The starting design is a 116-residue nanobody (VHH) that sits side-on against a DUF7668 domain-containing protein from Acinetobacter, using its framework as well as its CDR loops. All structures and effects on binding described here are computed, not measured. Numbering runs sequentially along each chain rather than following an antibody scheme.

Target: MNDNLKSLYDEGPQAIPSIWRNTIFEIVEACKNYDIGSYNQIKGIVSIDTDNFEEIISDINTYGEFLISLPDQTWESSQCIWKGDSCWHVFIDLFTISEGKSDLILFLTVEIDKNNSFSFNVNNFYVP

Starting nanobody: QVQLQESGGGLVQAGGSLRLSCVASGRSISDVAVVWFRQAPGKERKFVAAIRLERTGYAESVKGRFTISRDNAKNTVHLQMNSLKPEDTAVYYCHSRDKATKIHYWGKGTQVTVSS

This is the structural model for those sequences.
């Protein structure tokens, strides 16, 4: 395990490790584009059915703005929290066409298995 | 005051078409997102389609069948619904959010009923 991953087990909020950033970018791209096919092809993703994907998309559209691709700016403020039991809660600041940085947050869970592979499960989009 | 008014609902047989309109008053919709939602009895309100400027998005369940468009001269958003199915039966609402005030505006809804 490299030194960047050791801080992930520390108590309290930590920066998003660089090894998760491309996967999180792809998650937001698929959701931004309403594209369940691309979503379910993301490496490490916990697969989602049509009904649950539509619920996730409905959360975004209840906010009432269109997402843009995640800019590098998100990594300055987005956070993850070790919850024990091989699990992190991850909170990603999102950006919209009309606002730039928005109030909308992506909440996802990251788990590590015994082979040190990460899985990503989107919980929801919400305003805190 | 901002108001949204839906129209164009009705009863139609499966395979048929309807065109919904959402007319906005009190502000321009030319540069804001307008979103259609629908709510079947006893169910949560669910996303259908959205439009802002040149950008559109659709729920997977309506992709290829529904088309959202905007007429800026009439301050109106349309939802063209083709190949309608009984599961499209719902009250359809249009929605807009004011970016500056963060206030959400909803229309009163228009009923769409698709018989088998």
């Amino acid at each position: 395990m490299n030194d960047n991953l050791k801080s992930l087990y520390d108590e309290g909020p930590q920066a998003i490790p660089s090894i998760w950033r491309n996967t999180i970018f792809e998650i937001v791209e698929a959701c931004k584009n309403y594209d369940i096919g691309s979503y379910n092809q993301i490496k490490g993703i916990v697969s989602i059915d049509t009904d649950n994907f539509e619920e996730i998309i409905s959360d975004i559209n209840t906010y009432g703005e269109f997402l843009i691709s995640l800019p590098d700016q998100t990594w300055e403020s987005s956070q993850c929290i070790w919850k024990g039991d091989s699990c992190w809660h991850v909170f990603i600041d999102l950006f919209t066409i009309s606002e730039g940085k928005s109030d909308l947050i992506l909440f996802l869970t990251v788990e590590i298995d015994k082979n040190n592979s990460f899985s990503f499960n989107v919980n929801n989009f919400y305003v805190p | 005051q901002v108001q949204l008014q839906e129209s164009g609902g009705g009863l139609v047989q499966a395979g048929g078409s309807l065109r919904l309109s959402c007319v906005a008053s009190g502000r321009s919709i030319s540069d804001v997102a307008v979103v259609w939602f629908r709510q079947a009895p006893g169910k949560e309100r669910k996303f259908v389609a959205a439009i802002r400027l040149e950008r559109t998005g659709y729920a997977e369940s309506v992709k290829g069948r529904f088309t959202i468009s905007r007429d800026n001269a009439k301050n109106t958003v349309h939802l063209q619904m083709n190949s309608l199915k009984p599961e499209d039966t719902a009250v359809y609402y249009c929605h807009s959010r004011d970016k500056a005030t963060k206030i959400h505006y909803w229309g009163k809804g228009t009923q769409v009923t698709v018989s088998s």

Binder framework residues F37 and F47 rest on the target's helical surface around N61, while A33, A50, R52 and R55 gather around target F66. In CDR3, binder R97 forms salt bridges with target E65 and E99, and K102 pairs with target D103.

The first variant, G57F/K99G, is predicted to weaken binding greatly. Binder G57 in CDR2 originally grazes target Y34 and F66, and K99 in CDR3 hydrogen-bonds to the backbone of target S98. The variant has no reliable placement, so crowding by the new ring cannot be distinguished from loss of the lysine.

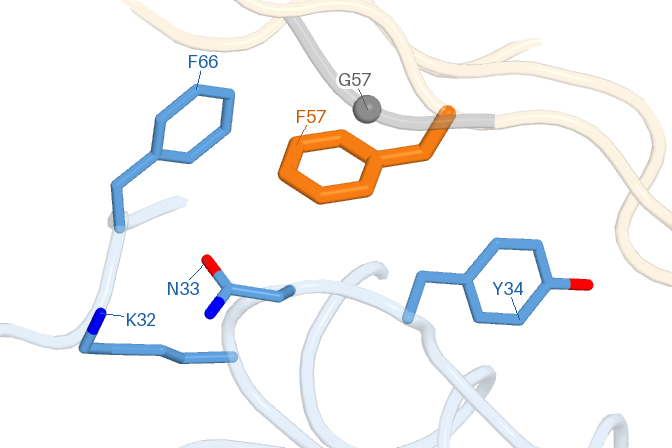
G57F near target Y34 and F66, with the old side chain gray, the new one orange and target residues blue. Only one of the repeated predictions is pictured each time, with dashes for its possible hydrogen bonds; the discussion ignores those that don't recur across predictions.

Predicted affinity is also far lower for R52K/R55L. Both CDR2 arginines lie against target F66 and I97, and R55 hydrogen-bonds to the backbone of target K32 and L67. Leucine cannot supply those bonds, which may contribute, but the model settles on no clear arrangement.

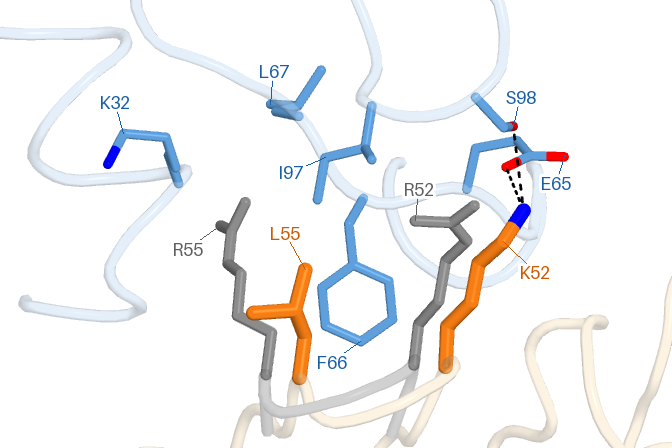
R52K/R55L with target K32, F66, L67 and I97.

S28T/E54D is predicted to strengthen binding and becomes the current lead. Neither binder position, in CDR1 and CDR2 respectively, touches the target consistently before or after, so the contacts do not explain the gain.

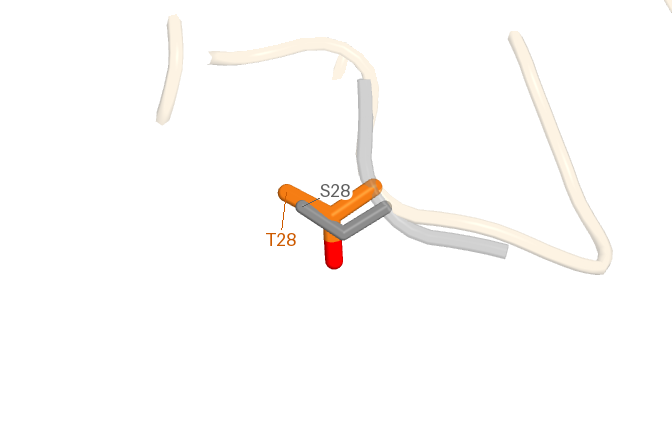
S28T, with no target residue close enough to draw.

Adding R52Q raises predicted affinity again and is carried forward. The arginine lay against target F66 and I97. Glutamine keeps the F66 contact and hydrogen-bonds to target E65 and the F66 backbone, although binder R97 loses its bridge to E65 and binder S61 its bond to target E54. A shorter, neutral amide appears to suit this partly hydrophobic, partly polar spot.

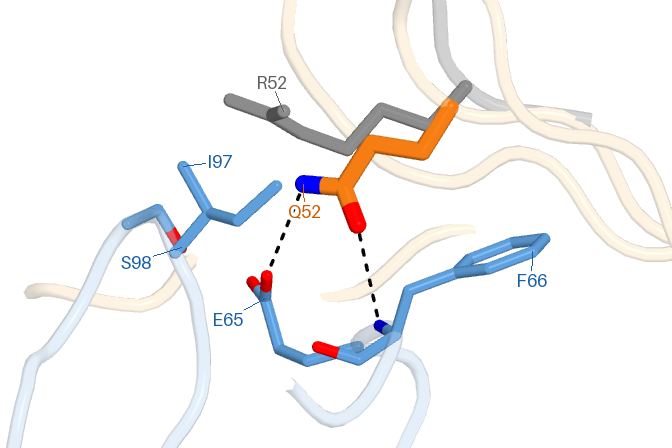
R52Q with target E65, F66, I97 and S98.

With Q52R/A59Y, predicted affinity falls sharply, and the complex cannot be modelled with confidence. The variant removes the glutamine just gained and enlarges CDR2 residue A59, which only brushes target E54. Because earlier designs accommodate R52, the tyrosine is the likelier cause.

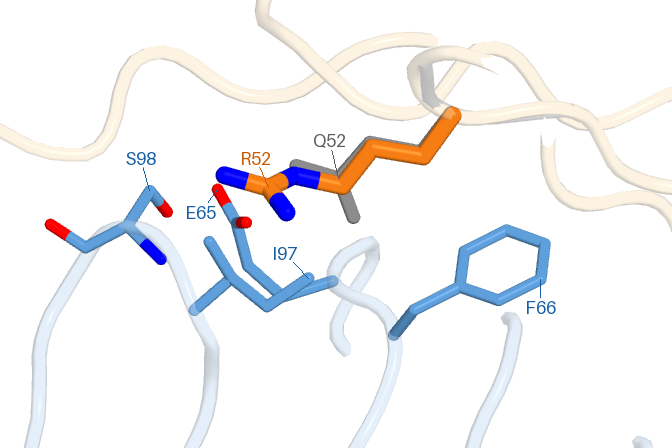
Q52R laid onto the earlier design's pose, with target E65, F66, I97 and S98.

R55F is predicted to weaken binding. Phenylalanine lies against target F66 and I97 and removes a positive charge near target K32, but gives up the hydrogen bond to the target L67 backbone. That polar anchor seems worth more than relief from charge repulsion.

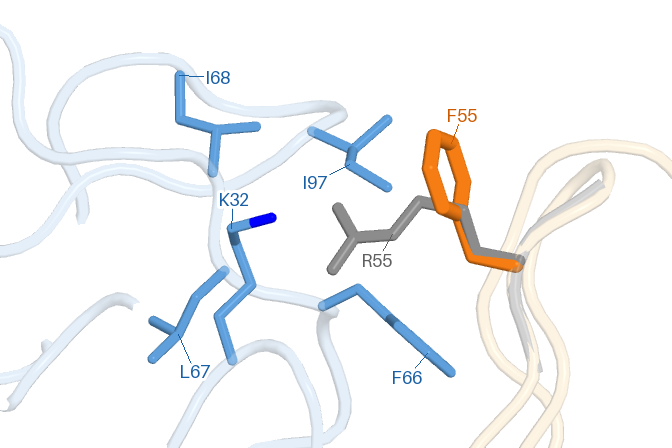
R55F with target K32, F66, L67 and I97.

For V35R/R97K, predicted affinity is much lower. In CDR1, valine touched only target N61, whereas arginine hydrogen-bonds to it and to the backbone of target G64 and E65. Lysine at binder 97 keeps the bond to the target Y63 backbone and pairs with E65, but loses the Y63 side-chain bond and the bridge to target E99. Binder Q52 also loses its bonds to E65 and F66, suggesting that the new contacts displace more useful ones.

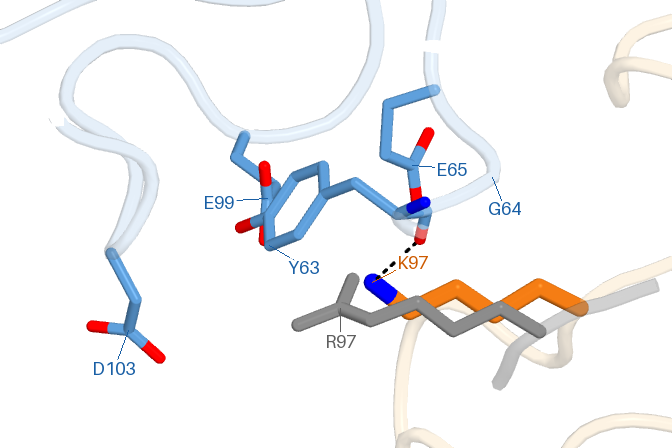
R97K with target Y63, G64, E65 and E99.

Y58W leaves predicted affinity about the same and is not retained. Either ring at this CDR2 position only skims target Y34, and a restored bridge between binder R97 and target E65 brings no evident benefit.

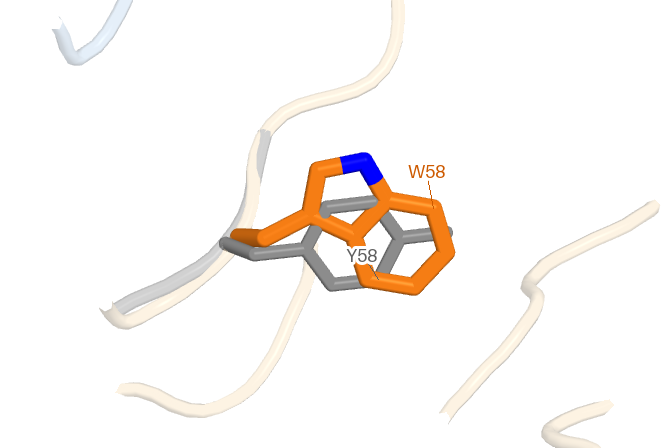
Y58W, with no target residue near enough to show.

G57D/A59Y is predicted to weaken binding severely, leaving no dependable model of the complex. Both small binder residues made only marginal contact, G57 with target Y34 and F66 and A59 with target E54. The replacements may not fit, and aspartate also brings negative charge toward an acidic region.

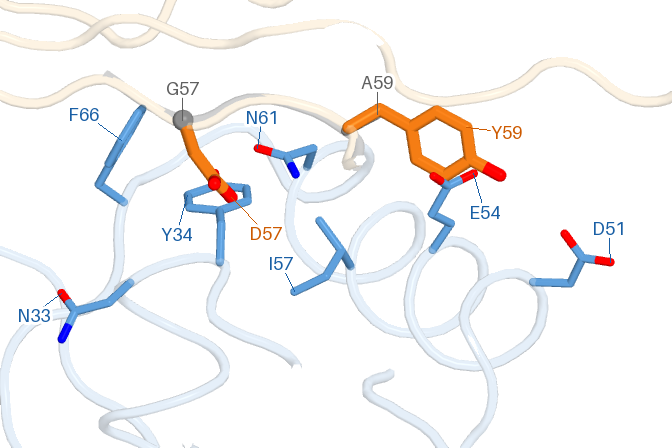
G57D/A59Y laid onto the earlier design's pose, with target Y34, E54, I57 and F66.

Predicted affinity is higher with A59R/K99S, which becomes the current lead. Arginine reaches target E54 and forms a salt bridge that alanine could not. Serine gives up the lysine's contacts with target S98 but still touches target E99. Binder R97 regains its bridge to target E65, while Q52 loses its bonds to E65 and F66. The new charge pair is a plausible source of the gain, though neither substitution is tested alone.

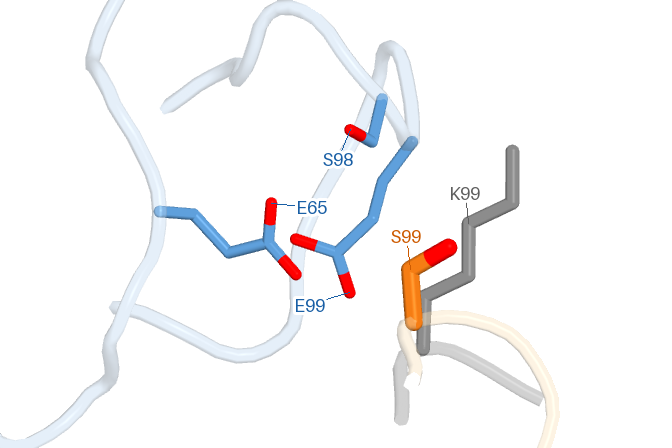
K99S with target E65, S98 and E99.

A50Y/G57Y lowers predicted affinity drastically, and the binder's position becomes uncertain. Binder A50 in CDR2 sits against target F66, with G57 at the edge of the same ring and target Y34. Tyrosines probably overfill this space.

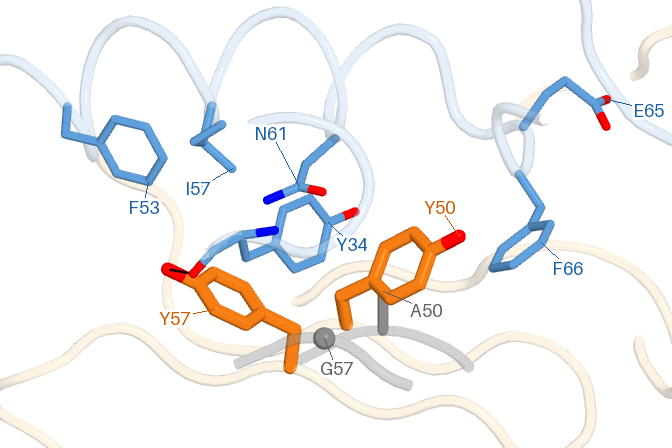
A50Y/G57Y with target Y34, I57, N61 and F66.

R97S is predicted to weaken binding greatly, with no trustworthy binding mode remaining. The binder arginine hydrogen-bonds to the backbone and side chain of target Y63, runs along G64, and bridges E65 and E99. Serine has neither the reach nor the charge for this, and as a lone substitution it shows how heavily the model depends on R97.

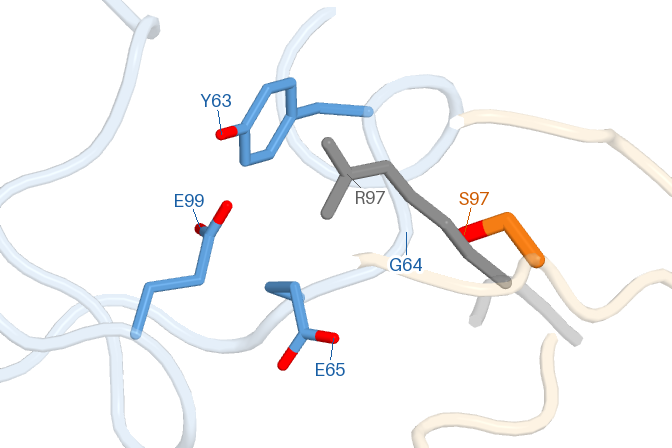
R97S with target Y63, G64, E65 and E99.

Predicted affinity is essentially unchanged by S99T, so the current lead stands. Threonine keeps the contact with target E99, touches S98 and hydrogen-bonds to E65, while binder K46 gains a salt bridge with target E55. Binder E44 also approaches E55, and that repulsion may offset the additions.

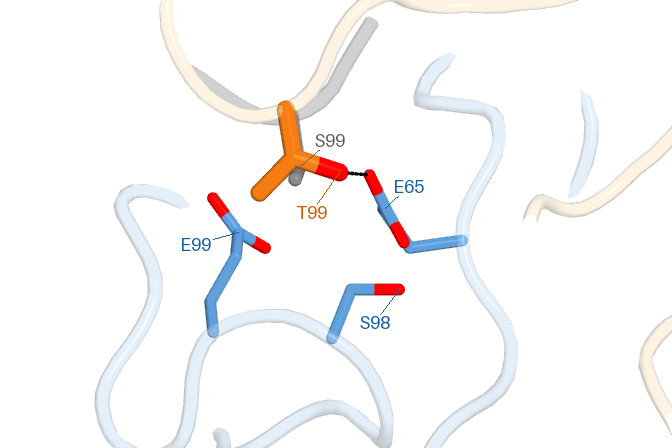
S99T with target E65, S98 and E99.

Y58G likewise makes no appreciable difference to predicted affinity and is not kept. Contact with target Y34 stays marginal, and binder R55 picks up target I97. Since both tryptophan and glycine are tolerated, the side chain at binder 58 appears to contribute little.

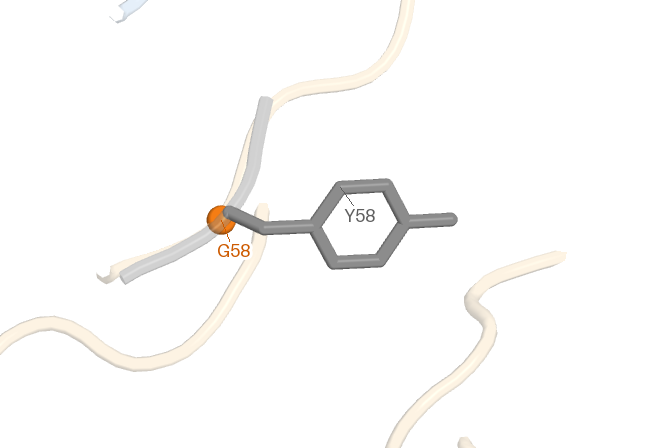
Y58G, with no target residue within drawing range.

R59Y/R97S is predicted to weaken binding sharply and yields no reliable complex. It removes the binder arginines that pair with target E54 and with target E65 and E99. R97S alone already has this effect, so the result says little about the tyrosine.

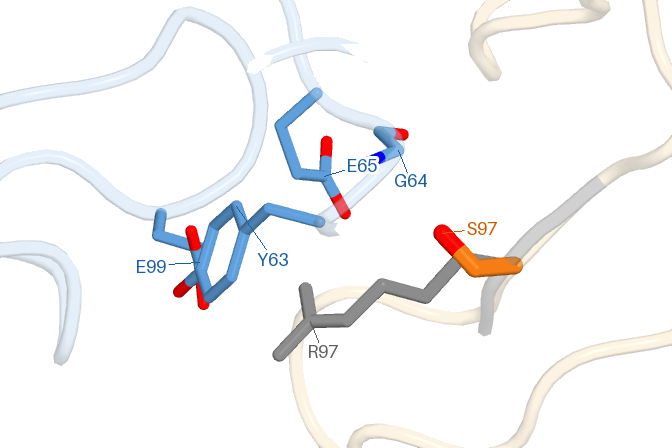
R97S laid onto the earlier design's pose, with target Y63, G64, E65 and E99.

For L53D/G57S, predicted affinity is lower. Binder position 53 in CDR2 remains at the fringe of target I97, while the serine now presses on target Y34. Binder F47 loses contact with target I57, E60 loses target T50, and R55 loses its bond to the target K32 backbone. Even a small side chain at binder 57 may shift the fit, although the aspartate could share responsibility.

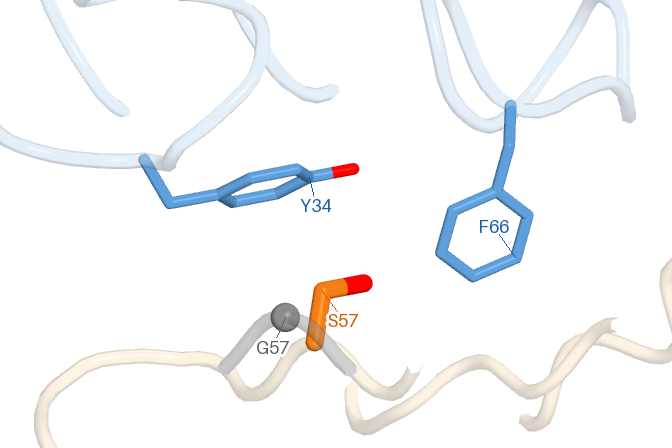
G57S with target Y34 and F66.

R97H/S99Q is predicted to weaken binding. Histidine touches target G64 and hydrogen-bonds to E65, but lacks the arginine's salt bridges and its bonds to target Y63. Glutamine touches target E99 much as serine did, and binder K102 now pairs with E99. The lost arginine contacts are the likelier explanation.

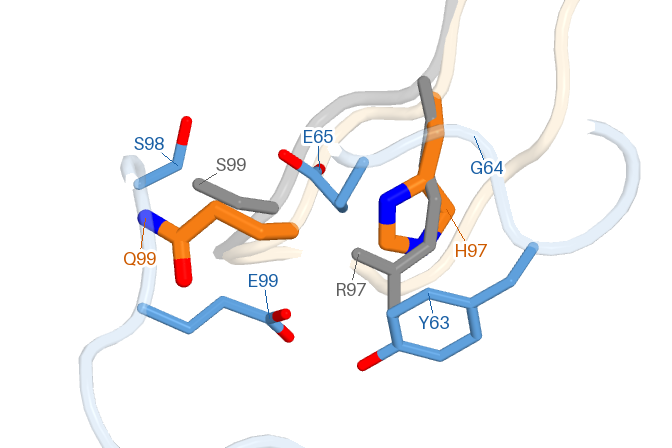
R97H/S99Q with target Y63, G64, E65 and E99.

The best design overall carries S28T/R52Q/E54D/A59R/K99S. Its predicted affinity is far higher than that of the starting design, and its interface is modelled with confidence.

Final nanobody: QVQLQESGGGLVQAGGSLRLSCVASGRTISDVAVVWFRQAPGKERKFVAAIQLDRTGYRESVKGRFTISRDNAKNTVHLQMNSLKPEDTAVYYCHSRDSATKIHYWGKGTQVTVSS

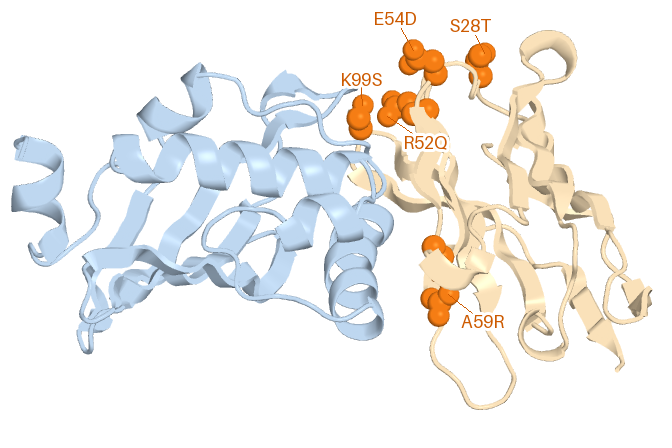
The final complex, with the target pale blue, the binder pale orange and side chains that differ from the start as orange spheres.

The predictions favor a binder that meets this target's acidic residues with long, positive side chains. Arginine at binder 97 is the clearest requirement, engaging target Y63, E65 and E99, and every variant with lysine, histidine or serine there fares worse. Binder R59 pairs with target E54, and K102 with target D103. Around target F66, the favored arrangement is small residues at binder 33 and 50, an arginine at 55 that can bond to the target backbone, and glutamine at 52, which in the final model touches target F66 and I97 and hydrogen-bonds to S98. Framework F37 and F47, never varied, provide aromatic cover for target N61, Y34 and I57.

Binder position 58 is permissive, and 99 accepts serine or threonine. The predictions argue against replacing G57, putting a hydrophobic residue at binder 55, or introducing tyrosine at 50 or 59 or arginine at 35. Apart from R55F, these cautions rest on paired substitutions and are correspondingly less certain.